# Fitting a nanobody to a Coprothermobacter DUF3343 protein

A histidine, whose ring can donate a hydrogen bond, accept one or lie flat against a neighbour, sat in a loop of the site studied here. Nearby were a glycine-proline loop and a helix carrying glutamates. The target was the DUF3343 domain-containing protein of Coprothermobacter proteolyticus, and the binder was a 116-residue nanobody.

Target sequence: MEQHSTSGYYLITFPSVHHAMAFEDKARNGPLVFQLIPVPREISSSCGVAAKVQHITKEELLQLLREYNLSFSGVYFYADDGFSKPQRVL

Starting nanobody: EVQLVESGGGLVQAGGSLGLSCSASGLTLDIEVMGWYRQAPGKQREFVARISSKGDAFYADTVKGRFTISRDNAKNTVYLQMNSLKPEDTAVYYCSSVAYDDAQYWGQGTLVTVSS

Predicted complex (target, then binder):
Amino acid sequence: MEQHSTSGYYLITFPSVHHAMAFEDKARNGPLVFQLIPVPREISSSCGVAAKVQHITKEELLQLLREYNLSFSGVYFYADDGFSKPQRVL
Amino acid sequence: EVQLVESGGGLVQAGGSLGLSCSASGLTLDIEVMGWYRQAPGKQREFVARISSKGDAFYADTVKGRFTISRDNAKNTVYLQMNSLKPEDTAVYYCSSVAYDDAQYWGQGTLVTVSS
């Protein structure tokens, strides 16, 4: 059901630019497909930089964040349907 | 045309070992990430392991210490060495690749059956 009914990406928000840079440093050479982007206007954040993470499951991402031991403000799922609002998942 | 072909699946007794491989062909871009996922009957596909082009690996908690992922960048091939196999490891194992243009490709799967 979930695999062919919803596709999209995750967005990680951070308390500061310092925390976003720490994420990038940790993830740079790892097996994570990501890019840093401006935080979308609909999301409230103390930092204007977020990490867009693709080709990953929710469970996989949450485990990775725990293992990286990195501070973040929130995690959102953006569906690829063009109209769904982002869903806060952490 | 991009094709991922898995091999090495089969029947093995609990406690045994099995090696899987997956070769990517038809790609003109370097592969950024390769990985393995699995799907047991009646369950959702779940993550097993991923490996970057630099060789950094990430494993699902359920396989850590038992499975090892590796890759040969020159052959665009990823391997999964599975040791200490358990009946709950029984699944169709799928290879996945993400190229630097962010396109993701999947193989057709190879069945691994672990008997008790």

Residues are numbered sequentially along each chain, not by an antibody scheme. All structures and effects on binding were computed from predicted interfaces, and none was measured. Each step added mutations to the best design so far, called the template.

At the start, the nanobody's CDR2 loop lay across target N29, G30 and P31 and reached the helix bearing E60, Q63, L64 and E67. Its framework also met that helix, while CDR3 lay against the histidine, H55.

## Step 1: I51F/A57W/F58I

I51F/A57W/F58I in CDR2 gave a much poorer predicted binder, which could not be placed reliably on the target. Binder F58 had rested against target Q63, L64 and E67, whereas I51 only grazed P31 and A57 had no regular partner. Isoleucine may have covered the helix less well than a flat ring, or the added aromatics may have distorted the loop.

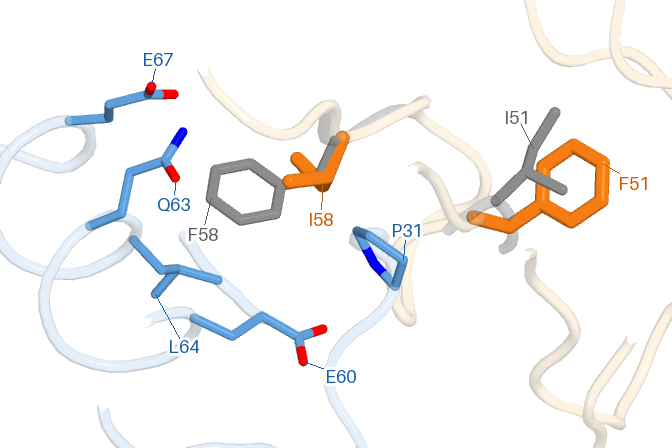
F58I and I51F are laid onto the earlier pose near target P31, Q63, L64 and E67, with old side chains gray, new ones orange and target residues blue. These views use one predicted model apiece and draw its polar contacts as dashes; a bond that most other predictions lack is treated as absent in the text.

## Step 2: Y100I/D102S/Q104E

With Y100I/D102S/Q104E in CDR3, the nanobody was a better predicted binder and became the template. Binder S102 kept the aspartate's backbone hydrogen bond to target H55 and added one through its hydroxyl. E104 lay against H55 and hydrogen-bonded to it, as the glutamine had, while neither residue at 100 made lasting contact. The extra bond plausibly helped, though no mutation was tested alone.

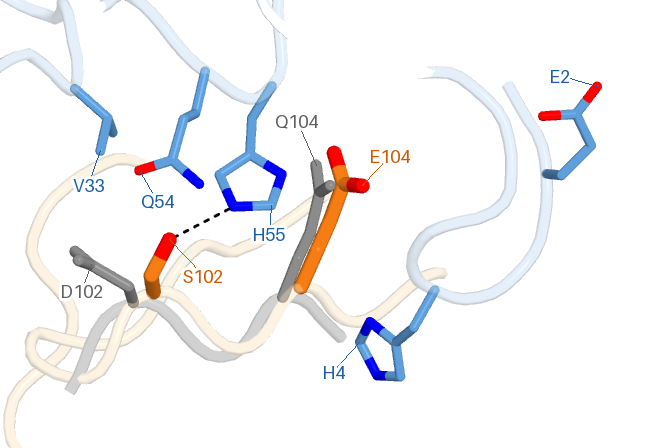
D102S and Q104E are shown with target V33, Q54 and H55.

## Step 3: E32Y/D101N

E32Y/D101N made a far poorer predicted binder, with no trustworthy placement. Binder E32, in CDR1, had only brushed target V33, and D101, in CDR3, had no consistent partner. Both mutations removed a negative charge, but the contacts did not explain the loss.

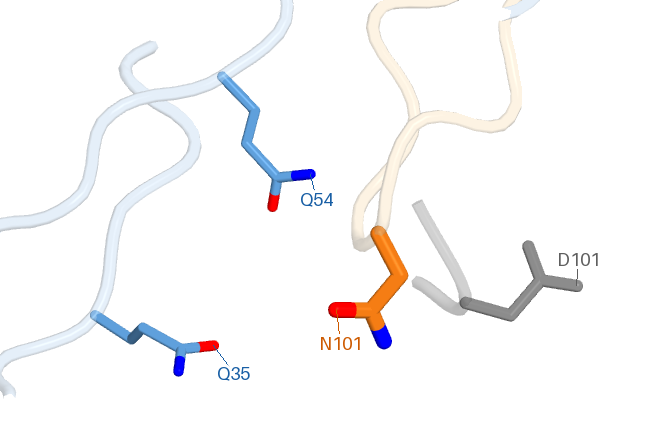
D101N is overlaid on the earlier pose beside target Q35 and Q54.

## Step 4: S52E/F58W/Y105F

The S52E/F58W/Y105F variant was a much poorer predicted binder and had no well-defined complex. Binder S52 had nestled against target G30 and P31 while hydrogen-bonding to the backbone of N29. A short hydroxyl side chain suits so close an approach, and glutamate probably did not. Tryptophan may also have fitted the helix less well than F58. Y105, in CDR3, had been outside the interface.

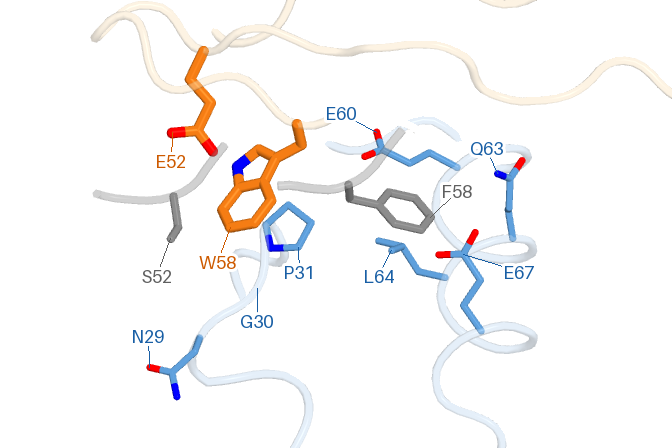
F58W and S52E appear with target N29, G30, P31, Q63, L64 and E67.

## Step 5: R50K/D56P

A far poorer predicted binder came from R50K/D56P in CDR2, and its position was uncertain. Binder R50 had linked separate parts of the site, forming a salt bridge with target E60 and hydrogen bonds to the backbones of P31 and H55. Lysine keeps the charge but lacks arginine's broad fan of donors. Proline, replacing a D56 that leaned on target N29, could also have strained the loop.

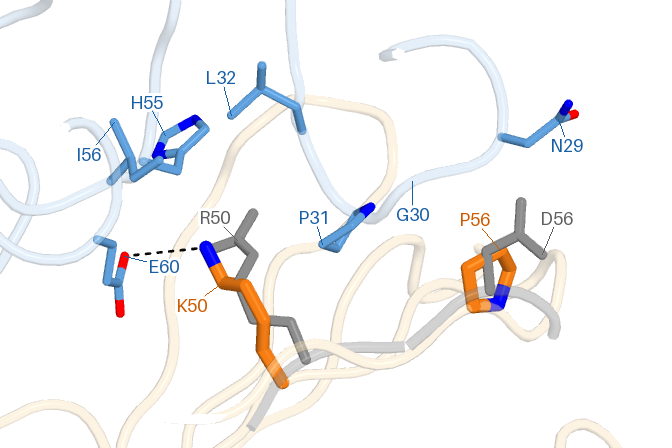
R50K and D56P are shown among target N29, P31, H55 and E60.

## Step 6: R50K/I51K

R50K/I51K likewise yielded a much poorer predicted binder without a reliable pose. A second loss involving lysine at 50 strengthened the case that charge alone could not replace the arginine's network. Still, binder I51 had only skimmed target P31 and may have supported CDR2 from within, a role ill suited to a charged residue.

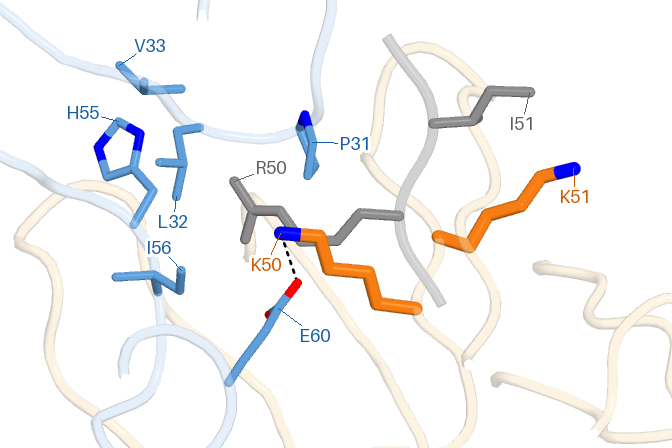
R50K and I51K are drawn with target P31, V33, H55 and E60.

## Step 7: E32Y/V98A/A103P

E32Y/V98A/A103P produced a better predicted binder, the next template. In CDR3, A98 kept the valine's contact with target H55 but gave up target V33, and P103 lightly touched H55. Y32 had no steady partner.

The gains lay at unmutated binder residues: the A99 backbone hydrogen-bonded to target H55, and I100 settled against target V33 and F34. A smaller residue at 98 and a stiffening proline may have reseated the loop. Meanwhile, binder S102 lost its side-chain bond to H55, and R50 and D61 no longer pressed against target P31 and Q63, respectively. E32Y, also present in step 3, was evidently acceptable in this company.

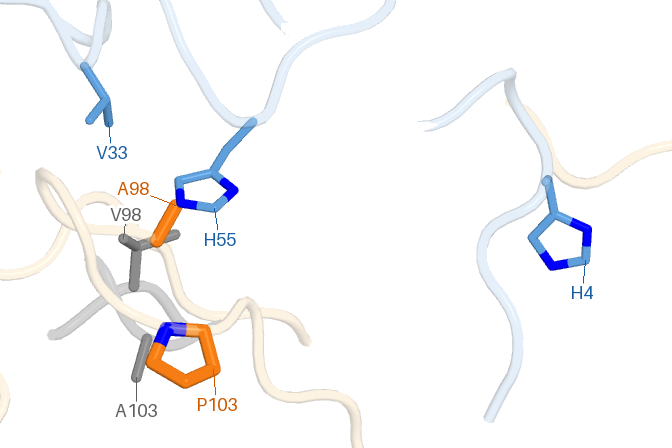
V98A and A103P are shown beside target H4, V33 and H55.

## Step 8: V33I/S52R/D56I

After V33I/S52R/D56I, the design was a far poorer predicted binder that could not be docked with confidence. Binder V33, in CDR1, had touched target P31 and V33, while S52 and D56 both met G30. Each replacement added bulk against the same target loop, so crowding was a likely cause, especially from arginine.

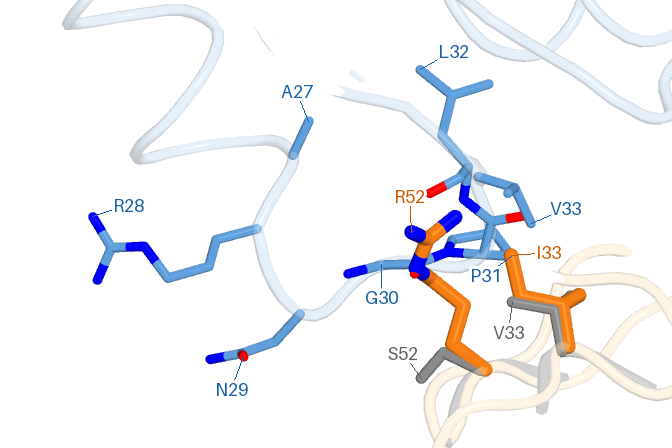
S52R and V33I are superimposed on the earlier pose along target N29, G30, P31 and V33.

## Step 9: S52G/A57G/I100F

S52G/A57G/I100F was a much poorer predicted binder, with no settled orientation. Glycine removed the binder's S52 hydroxyl, suggesting that smallness alone was not enough there. Another glycine at 57, where alanine had grazed target Y68, may have loosened CDR2. Phenylalanine also replaced the branched I100 that fitted against target V33, F34 and Q35, so the cause remained ambiguous.

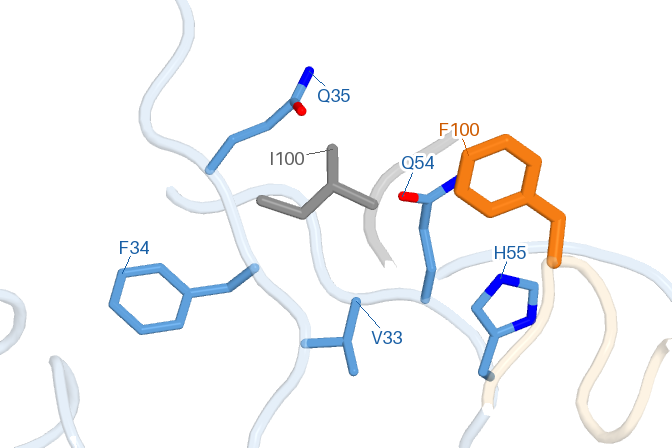
I100F is laid onto the earlier pose near target V33, F34 and Q35.

## Step 10: F58H/I100Y

Combining F58H and I100Y gave a far poorer predicted binder and no dependable complex. In the template, binder F58 spanned target P31, Q63, L64 and E67, and histidine offered a smaller, more polar ring for that surface. Tyrosine at 100 restored the starting residue, but may have been too large now that this position sat against the target.

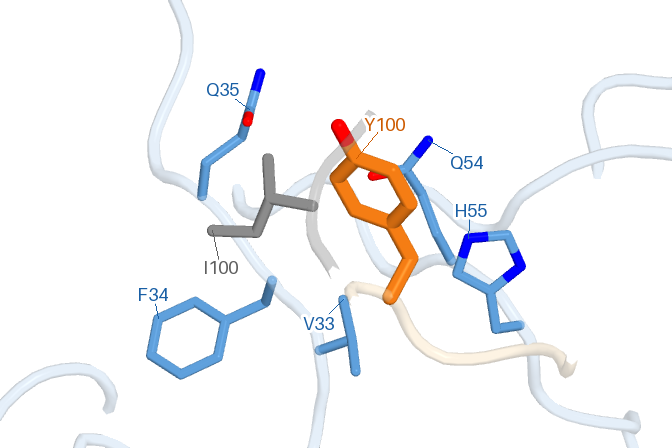
I100Y is overlaid on the earlier pose with target V33, F34, Q35 and Q54.

## Step 11: R50H/I100M/E104T

R50H/I100M/E104T was also a much poorer predicted binder, although its contacts could be read. Binder H50 touched target P31 and hydrogen-bonded to E60, but lacked the arginine's salt bridge and its bonds to the P31 and H55 backbones. M100 kept the isoleucine's partners and added target Q54, while T104 hydrogen-bonded to H55 instead of lying against it.

Binder Y37 also stopped pressing on target E60, and R45 lost a hydrogen bond to target H4. Loss of the R50 network seemed the likeliest cause, in keeping with both lysine variants.

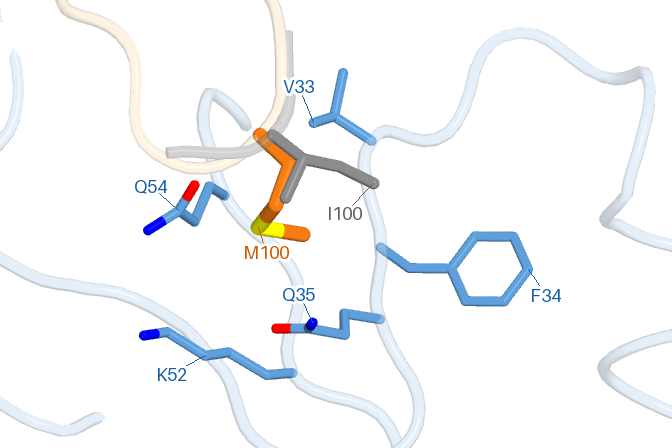
I100M is shown against target V33, F34, Q35 and Q54.

## Step 12: F58N/I100V/S102T

The F58N/I100V/S102T design proved a far poorer predicted binder, with an unresolved pose. Asparagine removed the binder's ring from the target helix, and valine shortened the side chain resting on target V33 and F34. Threonine added a branch where the S102 backbone bonded to target H55. Losing the ring was the most drastic chemical change, but any of these could have contributed.

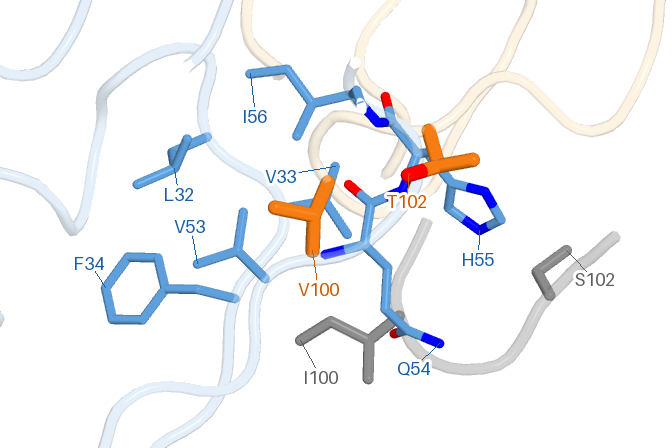
I100V and S102T are placed on the earlier pose near target V33, F34, Q54 and H55.

## Step 13: L29I/D101N

L29I/D101N gave a better predicted binder and was carried forward as the template. Binder position 29, in CDR1, stayed out of the interface. D101 had by now been bonding to target Q54 through both backbone and side chain. N101 kept the backbone bond and turned its side-chain bonding to target Q35 and K52, while binder R45 lost its bond to target H4.

An amide both donates and accepts hydrogen bonds, which may have suited these strand residues. In step 3, D101N had been tried on a template whose position 101 lacked a steady partner, so its value probably depended on how CDR3 sat.

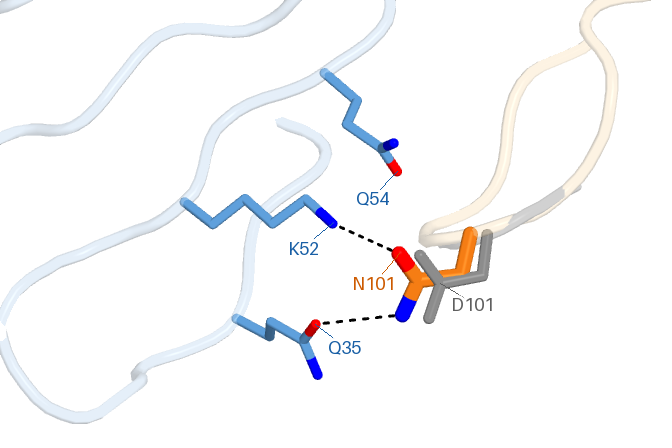
D101N is shown with target Q35, K52 and Q54.

## Step 14: D56N/E104Q

Exchanging acids for amides in D56N/E104Q made a poorer predicted binder. Binder N56 gained a hydrogen bond to the backbone of target N29, which the aspartate had only brushed, and Q104 rested on H55 as the glutamate had. These contacts did not account for the decline. Lost negative charge may have mattered, consistent with Q104E being part of the gain in step 2.

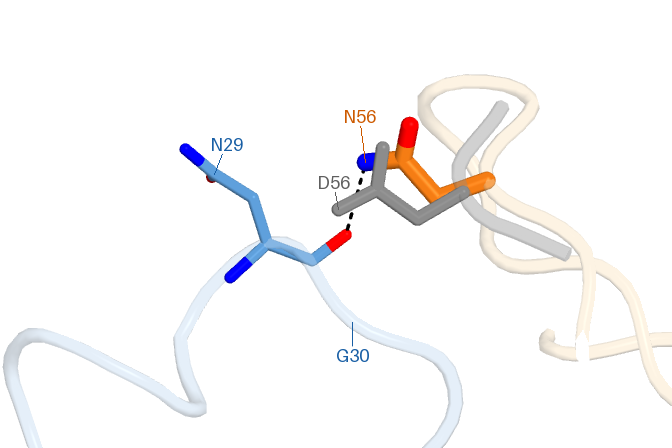
D56N is drawn beside target N29 and G30.

## Step 15: I31G/K54A/A57T

With I31G/K54A/A57T, the nanobody was a much poorer predicted binder and could not be positioned reliably. Alanine removed the long binder K54 side chain that had lain against target N29. I31 had no regular target contact and A57 only skimmed target Y68, so any harm from those mutations may have come through the shapes of CDR1 and CDR2.

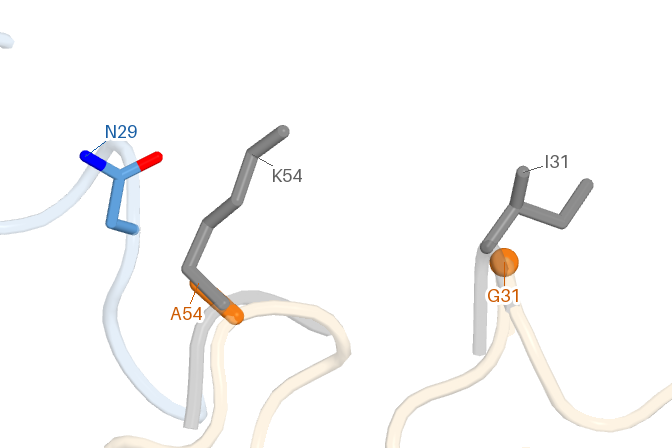
K54A and I31G appear with target N29.

## Step 16: S52N/E104T

S52N/E104T led to a far poorer predicted binder with no convincing pose. Asparagine can hydrogen-bond, but is longer than the binder serine that fitted against target N29, G30 and P31. Threonine shortened and neutralized the residue lying on target H55. Both positions had been changed in earlier losses, so neither could be singled out.

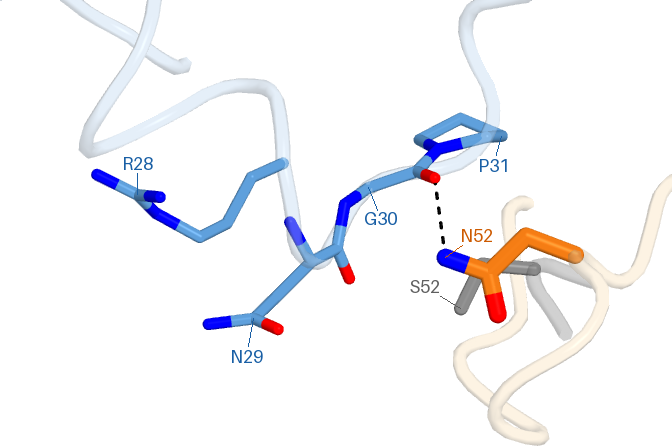
S52N is shown along target R28, N29, G30 and P31.

## Step 17: I100Y/S102Q

The CDR3 pair I100Y/S102Q was a much poorer predicted binder, again without a secure placement. Binder I100 had fitted against target V33, F34, Q35 and Q54, and a ring may have disrupted that fit, as suspected in steps 9 and 10. Glutamine could in principle keep the S102 backbone bond to target H55, but its length may have displaced the loop.

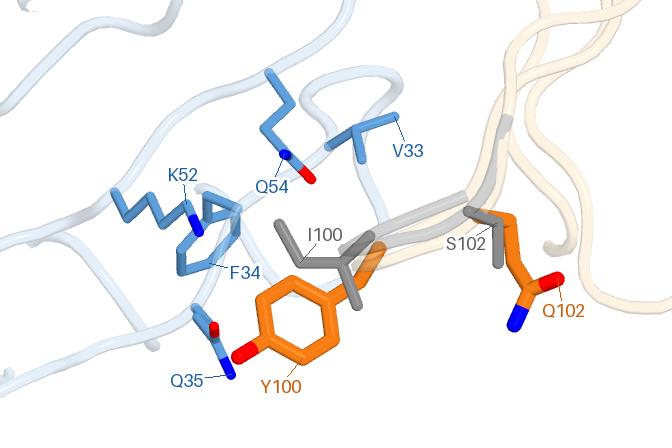
I100Y and S102Q are laid onto the earlier pose near target V33, F34, Q35 and Q54.

## Step 18: S52K/A57I/S102G

S52K/A57I/S102G resulted in a far poorer predicted binder whose location was uncertain. Lysine put a long, charged chain where binder S52 had hugged the target's N29 backbone. Isoleucine added bulk near target Y68, and glycine may have loosened the CDR3 backbone bonded to target H55. The result matched every other replacement of S52, though none was isolated.

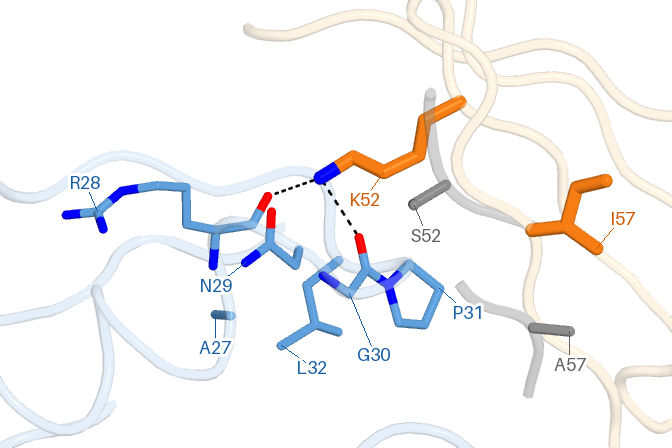
S52K and A57I are drawn with target R28, N29, G30 and P31.

## The final design and what the target wants

The best design came from step 13 and carried L29I/E32Y/V98A/Y100I/D101N/D102S/A103P/Q104E. It was a much better predicted binder than the starting nanobody, with a confidently modelled interface.

Final nanobody: EVQLVESGGGLVQAGGSLGLSCSASGLTIDIYVMGWYRQAPGKQREFVARISSKGDAFYADTVKGRFTISRDNAKNTVYLQMNSLKPEDTAVYYCSSAAINSPEYWGQGTLVTVSS

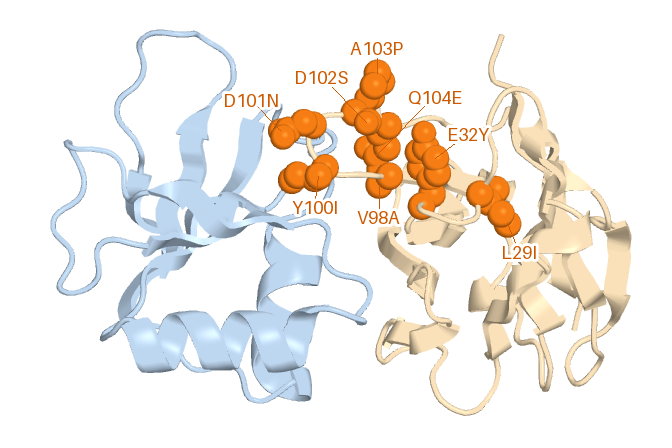
The whole final complex is shown with the target pale blue, the binder pale orange and side chains that differ from the start as orange spheres.

Since mutations always came in groups, preferences at single positions are inferences. The predictions favored leaving CDR2 intact: arginine at 50 to link target E60 with the P31 and H55 backbones, serine at 52 for the tight approach to N29, and phenylalanine at 58 across P31 and the helix. Around these, binder V33 met target P31 and K54 met N29. The framework's Y37 and F47 held target E60, and K64 paired with target E67.

In CDR3, the predictions favored a small residue at 98, a branched hydrophobic isoleucine at 100 against target V33 and F34, and an amide at 101 for target Q35 and K52. Target H55 was best served by backbone bonds from binder 99 and 102, with serine at 102, proline at 103 and glutamate at 104. The predictions argued against replacing R50, S52 or F58, even with similar residues, and against putting an aromatic ring at 100 once CDR3 lay against the target.